Side-chain swaps in a minibinder against a SprT-like domain-containing protein

The target was the SprT-like domain-containing protein from Geoalkalibacter ferrihydriticus.

Target sequence: MTLIRDAAEAALEKARNHYGISEPAQVEIDFSLRGKMAGQAGWRLHKVGRKKRAGDFRLRVNLEAYLLNPQEMLTDTVPHEVAHLIVAARFGPGPKPHGPEWQEVMRACFGLTPQRTHCLPLTAARLVERRFIYTCKCREHRLTSIRHQRIRRGKSTYRCKTCGETLRFQDQLL

Starting binder sequence: MKIYIYAYPDFFIIIYIGDDGDEWYFILDYLGDVDDDDVDEVYDDREKYFKENGLDLDDVKKIIYI

Modelled complex:
């Protein structure tokens, strides 16, 4: 996976130059992610005096997702994950993963629109049945059995992104 | 070992604290346009991720959903 390594090294070098930092100096890269996970950024926290610093940086990539969408993986997904490493190197564990610090790396350093999700087409997706109708004041929502059961068991509540209302169960389709 | 999971609709954080005090931090980001309506596949992937990496869900100390 030489191209993924090259894309990660290019993003790292760009960020190191942009911020005048030396870390991450090396990143362990592997291709072991599966399923719907696009990428993983990881690090160990080391005590240095009274502070914790990120080190032993790691990047994991979904090989199947790369083979389906190599250009978007190289130009968007890899920088997205590298941006997490840069925030960790600069600030340690405090910032929110997709917070202002991450957004600044994406926008100002990489020239990318900061999106919280990866815009990669999925393989022929497994059919996901959405038989449970929930409502808010603005529209219907179709939820899967897993979400419905989590609501029934009191484990979760869900809100409409548009109006903010908690979804209310209405009906089950066959 | 202590495992903490912070579960968001479009990504999750895993923190491992080993018995020797080593602390690892991971951010896992999801493929595609994962809308709130697709969250169940994200939860299935999280359980699959744990199984594939030999992690015991019973060791999880905290799960926070957003």
């Amino acid at each position: 996976m030489t191209l993924i390594r090259d894309a990660a090294e290019a993003a790292l070098e760009k960020a190191r130059n942009h911020y005048g930092i030396s870390e991450p100096a090396q990143v362990e890269i592997d291709f072991s992610l599966r399923g719907k996970m696009a990428g993983q950024a990881g690090w160990r926290l080391h005590k240095v005096g009274r502070k914790k610093r990120a080190g032993d940086f790691r990047l994991r990539v979904n090989l199947e997702a790369y083979l389906l969408n190599p250009q978007e993986m190289l130009t968007d997904t890899v920088p997205h994950e590298v941006a997490h490493l840069i925030v960790a190197a600069r600030f340690g564990p405090g910032p929110k993963p997709h917070g202002p610090e991450w957004q600044e790396v994406m926008r100002a350093c990489f020239g990318l629109t900061p999106q919280r999700t990866h815009c990669l087409p999925l393989t022929a997706a497994r059919l996901v049945e959405r038989r449970f109708i929930y409502t808010c004041k603005c529209r219907e929502h179709r939820l899967t059995s897993i979400r419905h059961q989590r609501i029934r068991r009191g484990k979760s509540t869900y809100r409409c992104k548009t109006c903010g209302e908690t979804l209310r169960f209405q009906d089950q389709l066959l | 070992m202590k495992i903490y999971i912070y579960a968001y609709p479009d990504f999750f954080i895993i923190i491992y604290i080993g018995d020797d005090g080593d602390e690892w931090y991971f951010i896992l980001d999801y493929l595609g346009d994962v809308d709130d309506d697709d969250v169940d596949e994200v939860y299935d992937d999280r359980e699959k991720y744990f199984k594939e990496n030999g992690l015991d869900l019973d060791d999880v100390k905290k799960i926070i959903y957003i």

All structures and effects on binding described here were computed rather than measured, and the predictions may be mistaken.

The first variant, Y8R/D10N, left predicted binding unchanged from the starting design, which served as the reference. In this binder loop, Tyr8 had made no steady contact, and arginine brought a positive charge close to target Arg116. Asn10 gave up the aspartate's salt bridge to Arg116 but still lay against target Thr117, suggesting that the bridge was dispensable.

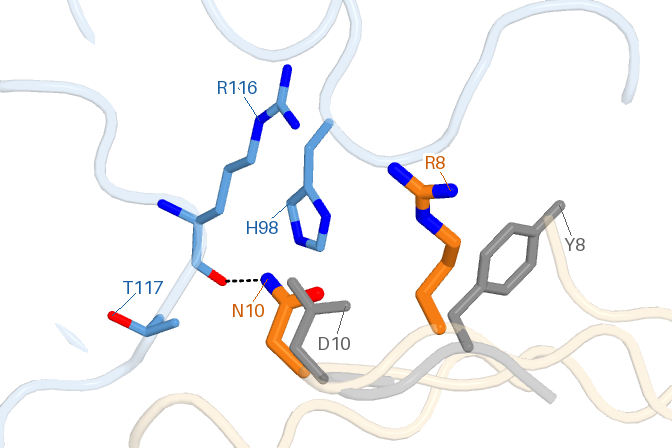
Y8R/D10N near target His98, Arg116 and Thr117, with old side chains in gray, new ones in orange and target residues in blue. Dashes in these pictures mark polar contacts in a single prediction; a bond that most other predictions lack is treated as absent in the text.

With D10L/D29F, predicted affinity fell. Asp29, on the binder's third strand, had hydrogen-bonded to target His80, His84 and His98, close to Glu81. Phenylalanine cannot make those side-chain bonds, nor can Leu10 pair with target Arg116. The variant could not be placed on the target with confidence, and the two effects could not be separated.

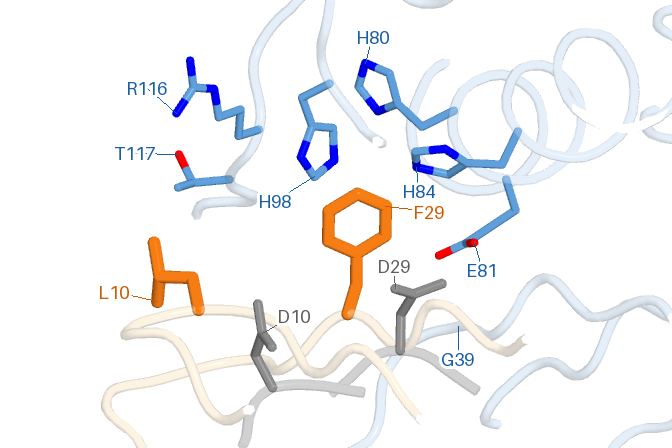
D10L/D29F with target His80, Glu81, His84, His98 and Arg116.

D10L/D40E was expected to be a weaker binder and gave no reliable pose. In the binder's helix, Asp40 had hydrogen-bonded to target Thr144 and rested against Ile146 and Arg147, where the longer glutamate may have fitted less well. Alternatively, the recurring Leu10 may have suited its polar surroundings less well than aspartate or asparagine.

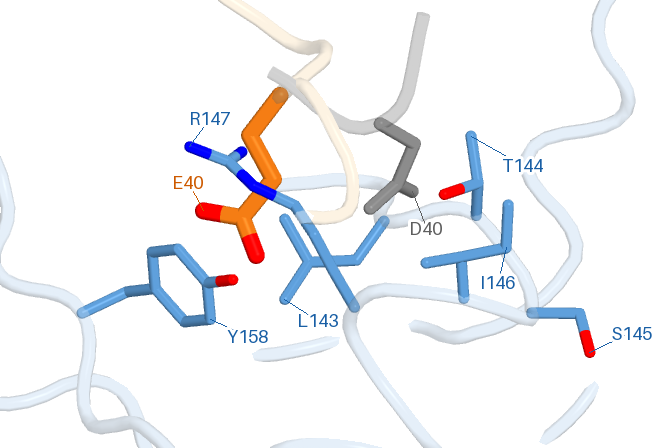
D40E, laid onto the reference pose, with target Thr144, Ile146 and Arg147.

F11Y/V39L was predicted to be harmless. On the binder's second strand, Tyr11 lay against target Pro97 and His98 as phenylalanine had, so the site appeared to accept an added hydroxyl. In the helix, Leu39 lost the valine's contact with target Arg147 at no evident net cost.

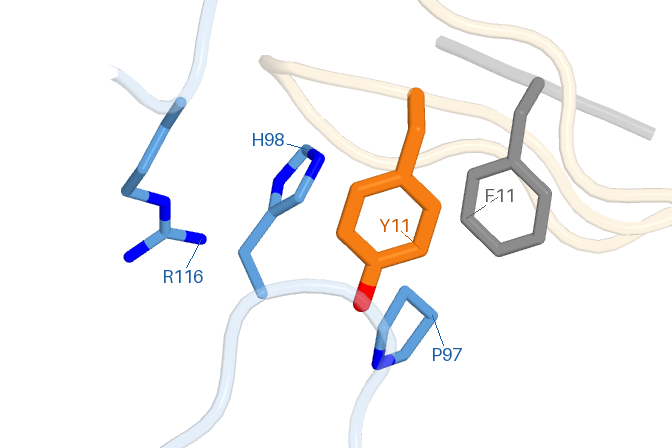
F11Y with target Pro97, His98 and Arg116.

Predicted affinity held steady with D22S/D38E. Serine at position 22 of the binder's third strand only grazed target Arg44, with which aspartate had formed a salt bridge. In the helix, Asp38 had scarcely reached target Arg147, whereas Glu38 paired with target Lys36. The gain may have offset the loss, or both bridges may have mattered little.

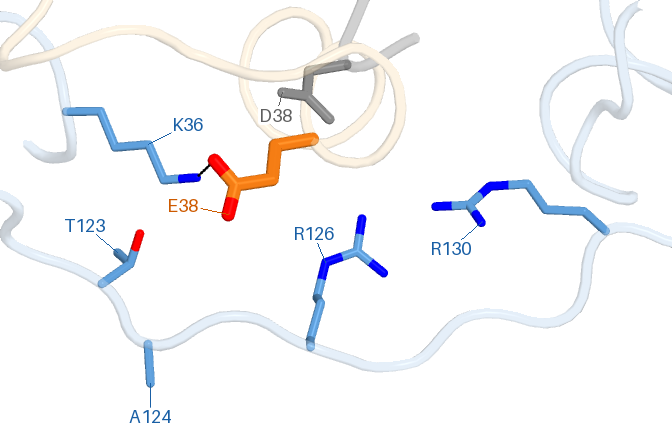
D38E with target Lys36, Arg126 and Arg130.

I27M/D29Y was predicted to bind far more weakly, and no dependable pose emerged. Binder Ile27 had paired its backbone with target Ala41 and nestled against Trp43, His84 and Pro97, a fit that flexible methionine might not reproduce. Tyr29 again put a bulky ring where a small carboxylate had engaged the target's histidines, a plausible though unisolated cause.

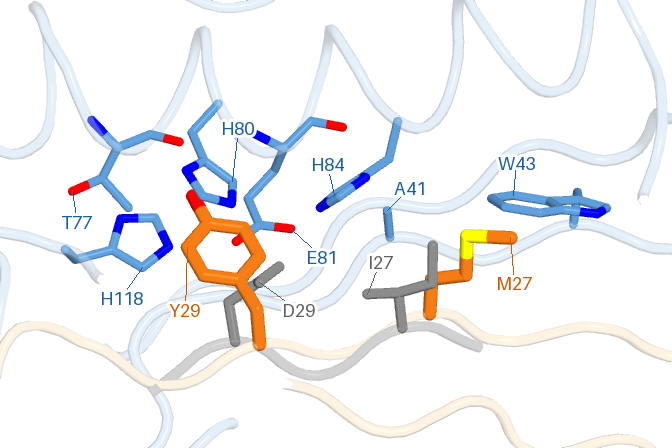
I27M/D29Y, laid onto the reference pose, with target Trp43, His80, Glu81 and His84.

Y25V/G32T made no appreciable difference to predicted binding. Val25, on the binder's third strand, retained the tyrosine's backbone pairing and packing with target Trp43 and also touched Leu45. In the following loop, Thr32 kept the glycine's backbone bond to target His118. Main-chain bonding probably made both positions tolerant of a different side chain.

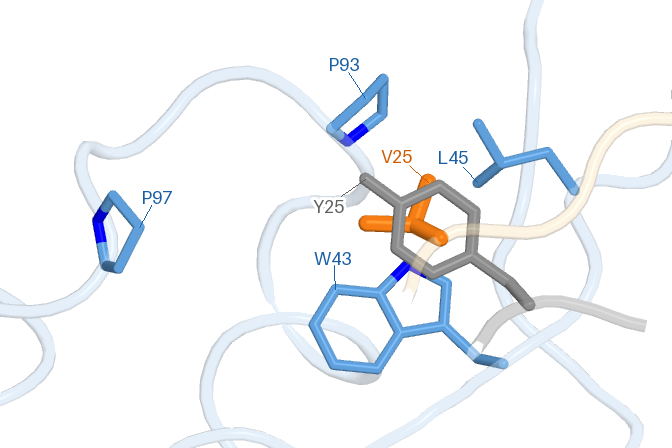
Y25V with target Trp43, Leu45, Pro93 and Pro97.

Predicted affinity rose sharply with D37E/Y43L, and this variant became the reference. Both swaps lay in the binder's helix. Asp37 had only brushed target Arg130 and Arg147, while the longer Glu37 formed a salt bridge with Arg126. Leu43 packed against target Arg150 as tyrosine had. Elsewhere, binder Ala7 and Asp33 gained backbone hydrogen bonds to target Lys161 and Lys36, respectively. Better reach into a basic patch and a slight reseating of the binder could both have contributed, but neither swap was tested alone.

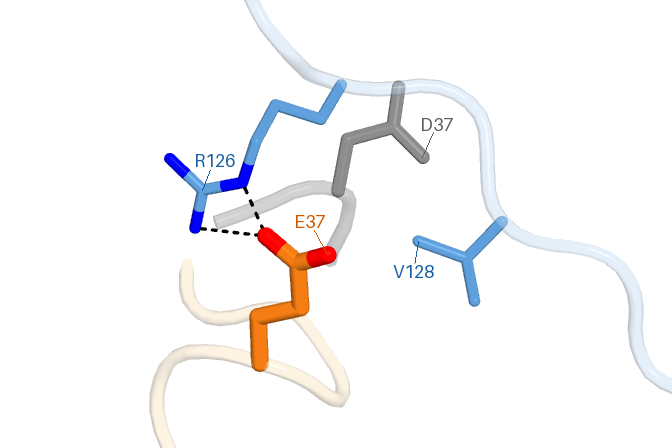
D37E with target Arg126 and Val128, the earlier binder laid onto the new pose.

Against this reference, predicted binding was unchanged by D10N/Y25E. Binder Asn10 lost the salt bridge to target Arg116 and the hydrogen bond to Thr117, though it still touched the threonine. Glu25 preserved the backbone pairing and packing with target Trp43. Even a charged residue could thus replace the tyrosine, consistent with the main chain doing most of the work.

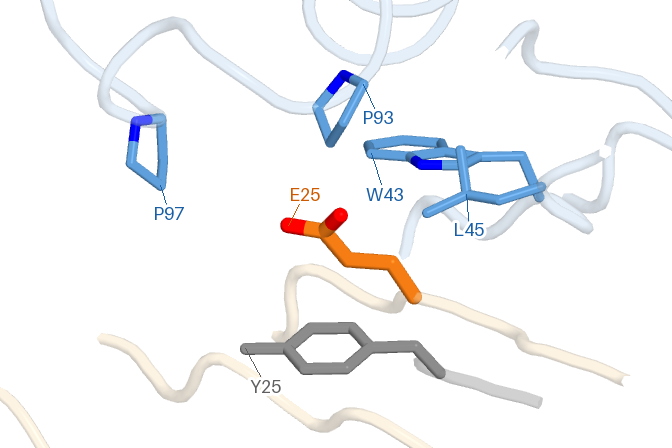
Y25E with target Trp43, Leu45, Pro93 and Pro97.

K62M/I64F, on the binder's fourth strand, was expected to bind about as well as the reference. Met62 kept the lysine's backbone bond to target Thr157 and added one to Lys155. Phe64 retained the isoleucine's pairing with target Thr157 and Arg159 and extended its packing from Tyr158 to Arg150 and Ser156. The larger ring found room, but the extra contact brought no net predicted benefit.

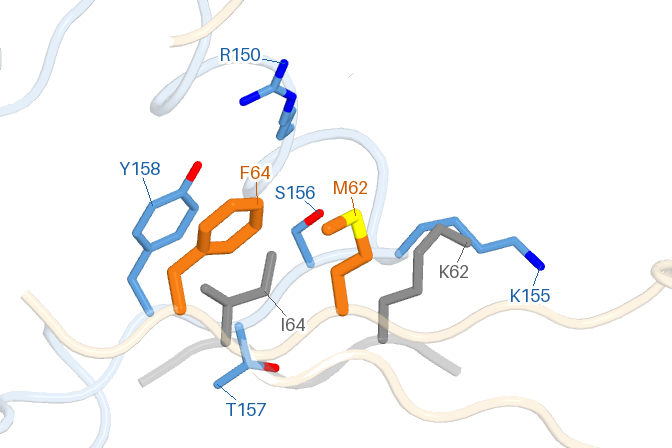
K62M/I64F with target Arg150, Lys155, Ser156, Thr157 and Tyr158.

Y8F/D36E had a neutral effect on predicted affinity. In the binder's loop, Tyr8 had come to rest against target Lys161, which Phe8 hardly reached. In the helix, Glu36 maintained the aspartate's salt bridges to target Arg130 and Arg147, suggesting that these flexible partners could accommodate an acid of either length.

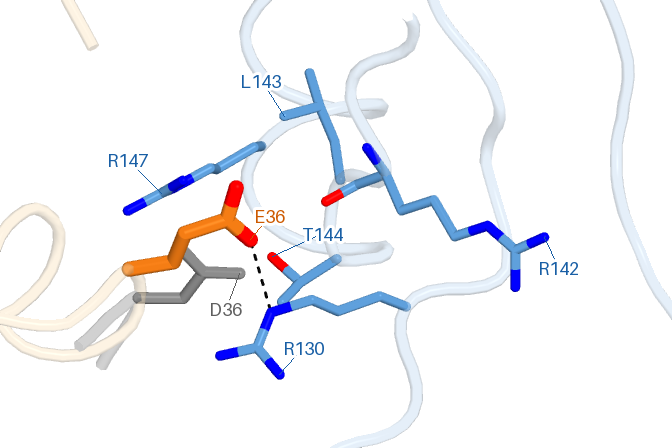
D36E with target Arg130, Thr144 and Arg147.

Predicted affinity neither rose nor fell with D44E/I66M. Asp44 in the binder's helix had only skimmed target Arg150, whereas glutamate formed salt bridges with Arg150 and Arg153. At the binder's C terminus, Met66 lost the isoleucine's packing against target Tyr158 and Leu167 and its backbone bonds to Arg159 and Lys161. The opposing changes may have cancelled.

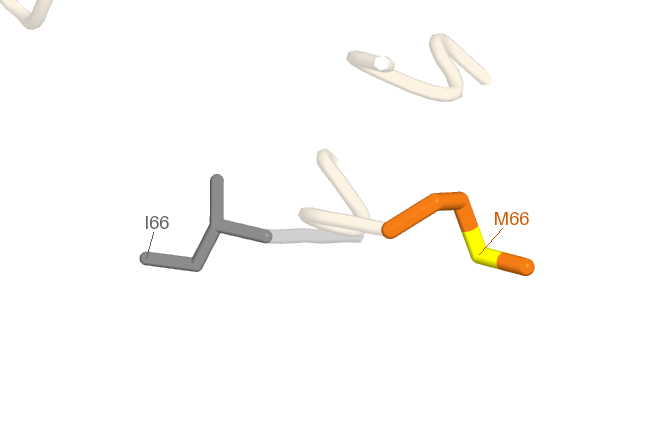
I66M, with the reference binder laid onto the new pose and no target residue near enough to be drawn.

D33E/R46M was predicted to bind more tightly and was carried forward as the reference. In the binder's loop, Glu33 kept the aspartate's backbone hydrogen bond to target Lys36. In the helix, Arg46 had hydrogen-bonded to target Gln40 but also sat near the like charge of Arg60, and neutral Met46 made only glancing contact with either. Relief of that repulsion was a reasonable explanation, although a contribution from Glu33 could not be excluded.

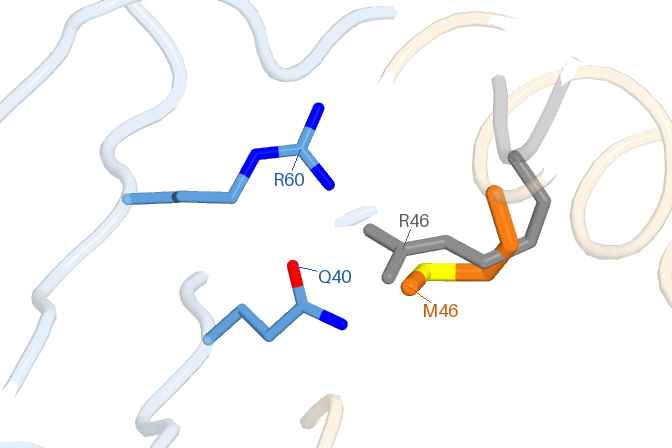
R46M with target Gln40 and Arg60.

W24D/L31F reduced predicted binding. Trp24, on the binder's third strand, had spread across target Trp43, Arg44, Asp56 and Arg58, and aspartate exchanged that packing for salt bridges to the arginines. In the binder's loop, Phe31 kept the leucine's contacts with target Lys36, Ala38, His118 and Leu120 and added Ala65 and Leu122. Loss of the broad indole surface seemed the likelier cause, though crowding by Phe31 remained possible.

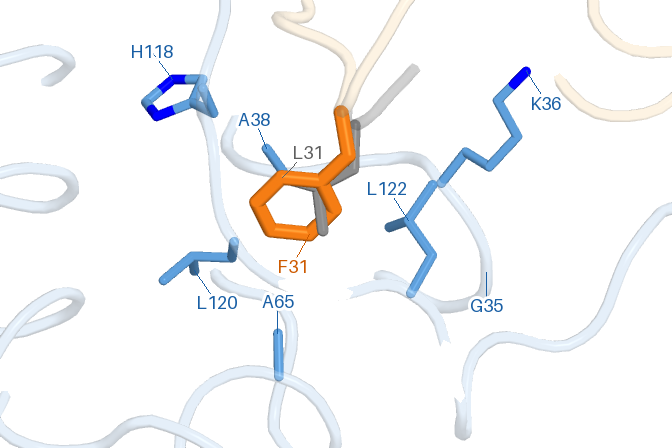
L31F with target Lys36, Ala38, Ala65, His118, Leu120 and Leu122.

W24D/I66V was expected to be a much weaker binder. Binder Asp24 again paired with target Arg44 and Arg58, while Val66 lost the backbone bonds to target Arg159 and Lys161 and the packing against Leu167. The repeated decline suggested that salt bridges were a poor substitute for tryptophan. The detached terminus may have added to it, although Met66 had also let go without a net penalty when paired with Glu44.

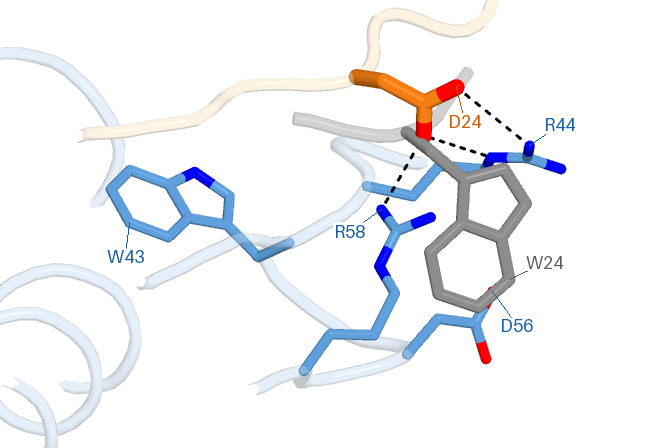
W24D with target Trp43, Arg44, Asp56 and Arg58.

Predicted affinity fell steeply with D29F/V39W, and the binder shifted on the target. Phe29 retained the backbone bonds to target Ala38 and Gly39 and lay against Glu81 and His118, but the hydrogen bonds to His80, His84 and His98 were gone. Binder Trp39 had little of the valine's contact with target Arg147. Because Leu39 had lost that contact harmlessly and every variant with a ring at position 29 had fared poorly, removal of Asp29 was the more probable cause.

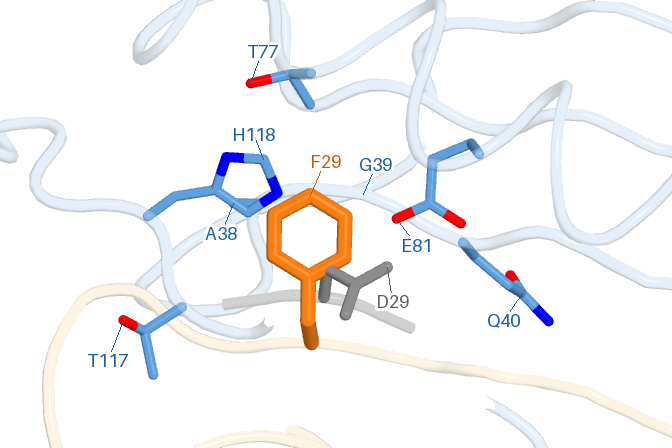
D29F with target Ala38, Gly39, Glu81 and His118.

F11Y/Y65F left predicted binding where it was. Binder Tyr11 again rested on target Pro97 and His98, this time also reaching Arg116. On the fourth strand, Phe65 lost the tyrosine's hydrogen bond to target Arg159 but stayed packed against Arg159 and Lys161, implying that the hydroxyl contributed little.

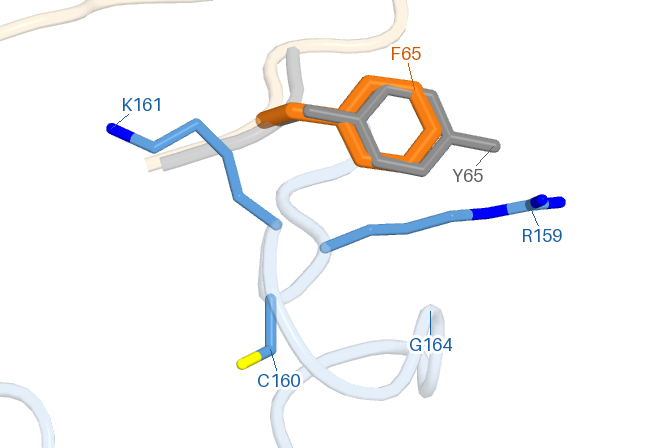
Y65F with target Arg159, Cys160, Lys161 and Gly164.

Y8W/Y30F was predicted to be neither helpful nor harmful. Binder Trp8 leaned on target Lys161 as tyrosine had. At the end of the third strand, Phe30 reproduced the tyrosine's packing against target Lys36 and Met37, which seemed to rely on nonpolar surface rather than on the hydroxyl.

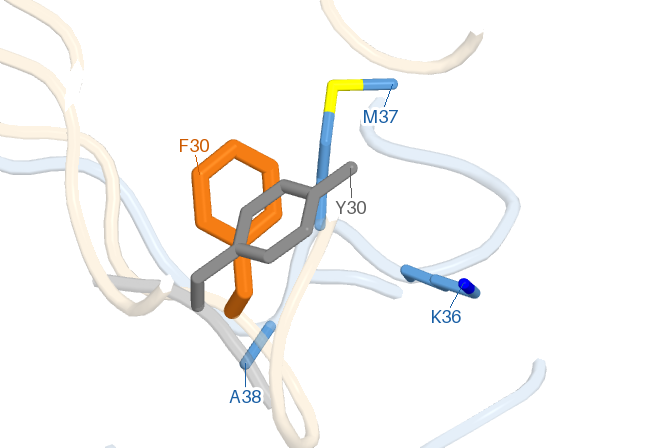
Y30F with target Lys36, Met37 and Ala38.

With Y30M/Y65F, predicted affinity stayed level. Binder Met30 also packed against target Lys36 and Met37, so an aromatic ring appeared unnecessary there. Phe65 once more kept its packing against target Arg159 and Lys161 without the hydrogen bond.

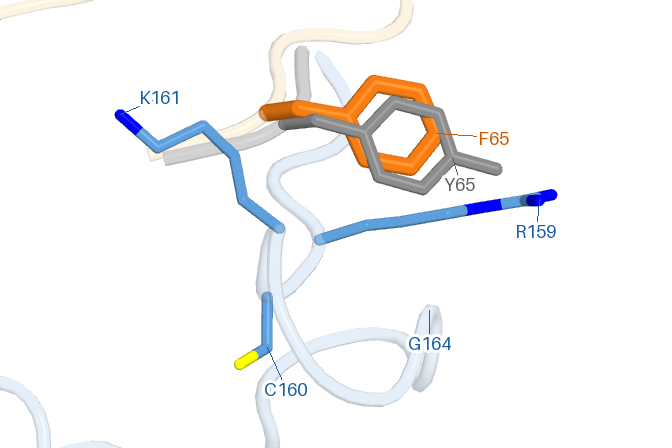
Y65F with target Arg159, Cys160, Lys161 and Gly164.

The best design overall carried D33E/D37E/Y43L/R46M. It had a confidently modelled interface and was predicted to bind far more tightly than the starting design.

Final binder sequence: MKIYIYAYPDFFIIIYIGDDGDEWYFILDYLGEVDDEDVDEVLDDMEKYFKENGLDLDDVKKIIYI

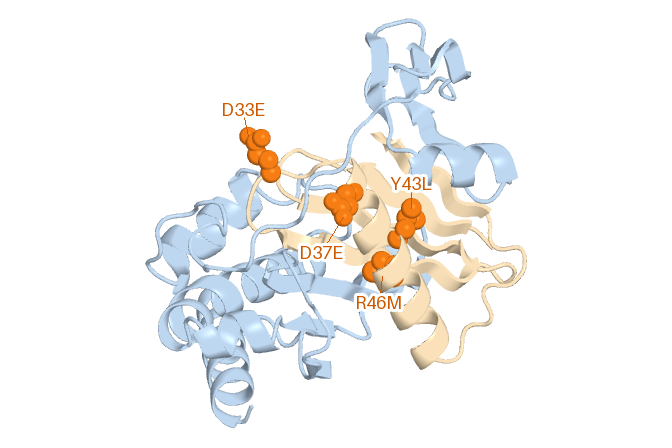
The final complex, with the target in pale blue, the binder in pale orange and side chains that differ from the start as orange spheres.

Taken together, the predictions favored a binder that paired its third strand with the target segment from Ala38 to Leu45 and its fourth with Thr157 to Lys161. On the third strand, they favored a small acid at position 29 among the target's histidines and a broad aromatic at position 24 across target Trp43, Arg44 and Arg58. Binder Ile27, Leu31 and Ile66 supplied nonpolar packing and backbone bonds and appeared worth retaining. Position 25 was permissive, position 30 accepted either ring or methionine, and positions 11, 64 and 65 accommodated the aromatics tried.

Along the binder's helix, the predictions favored acidic residues, including Asp36 and Asp40, facing the target's arginine-rich surface around Arg130 and Arg147. The gains came from Glu37 with Leu43 and from Glu33 with neutral Met46, the latter removing a positive charge near target Arg60. They argued against rings at position 29, aspartate at position 24 and, less firmly, leucine at position 10, although every swap was assessed alongside another. Extra salt bridges or packing did not reliably improve predicted binding, particularly when the same variant gave up an existing close fit.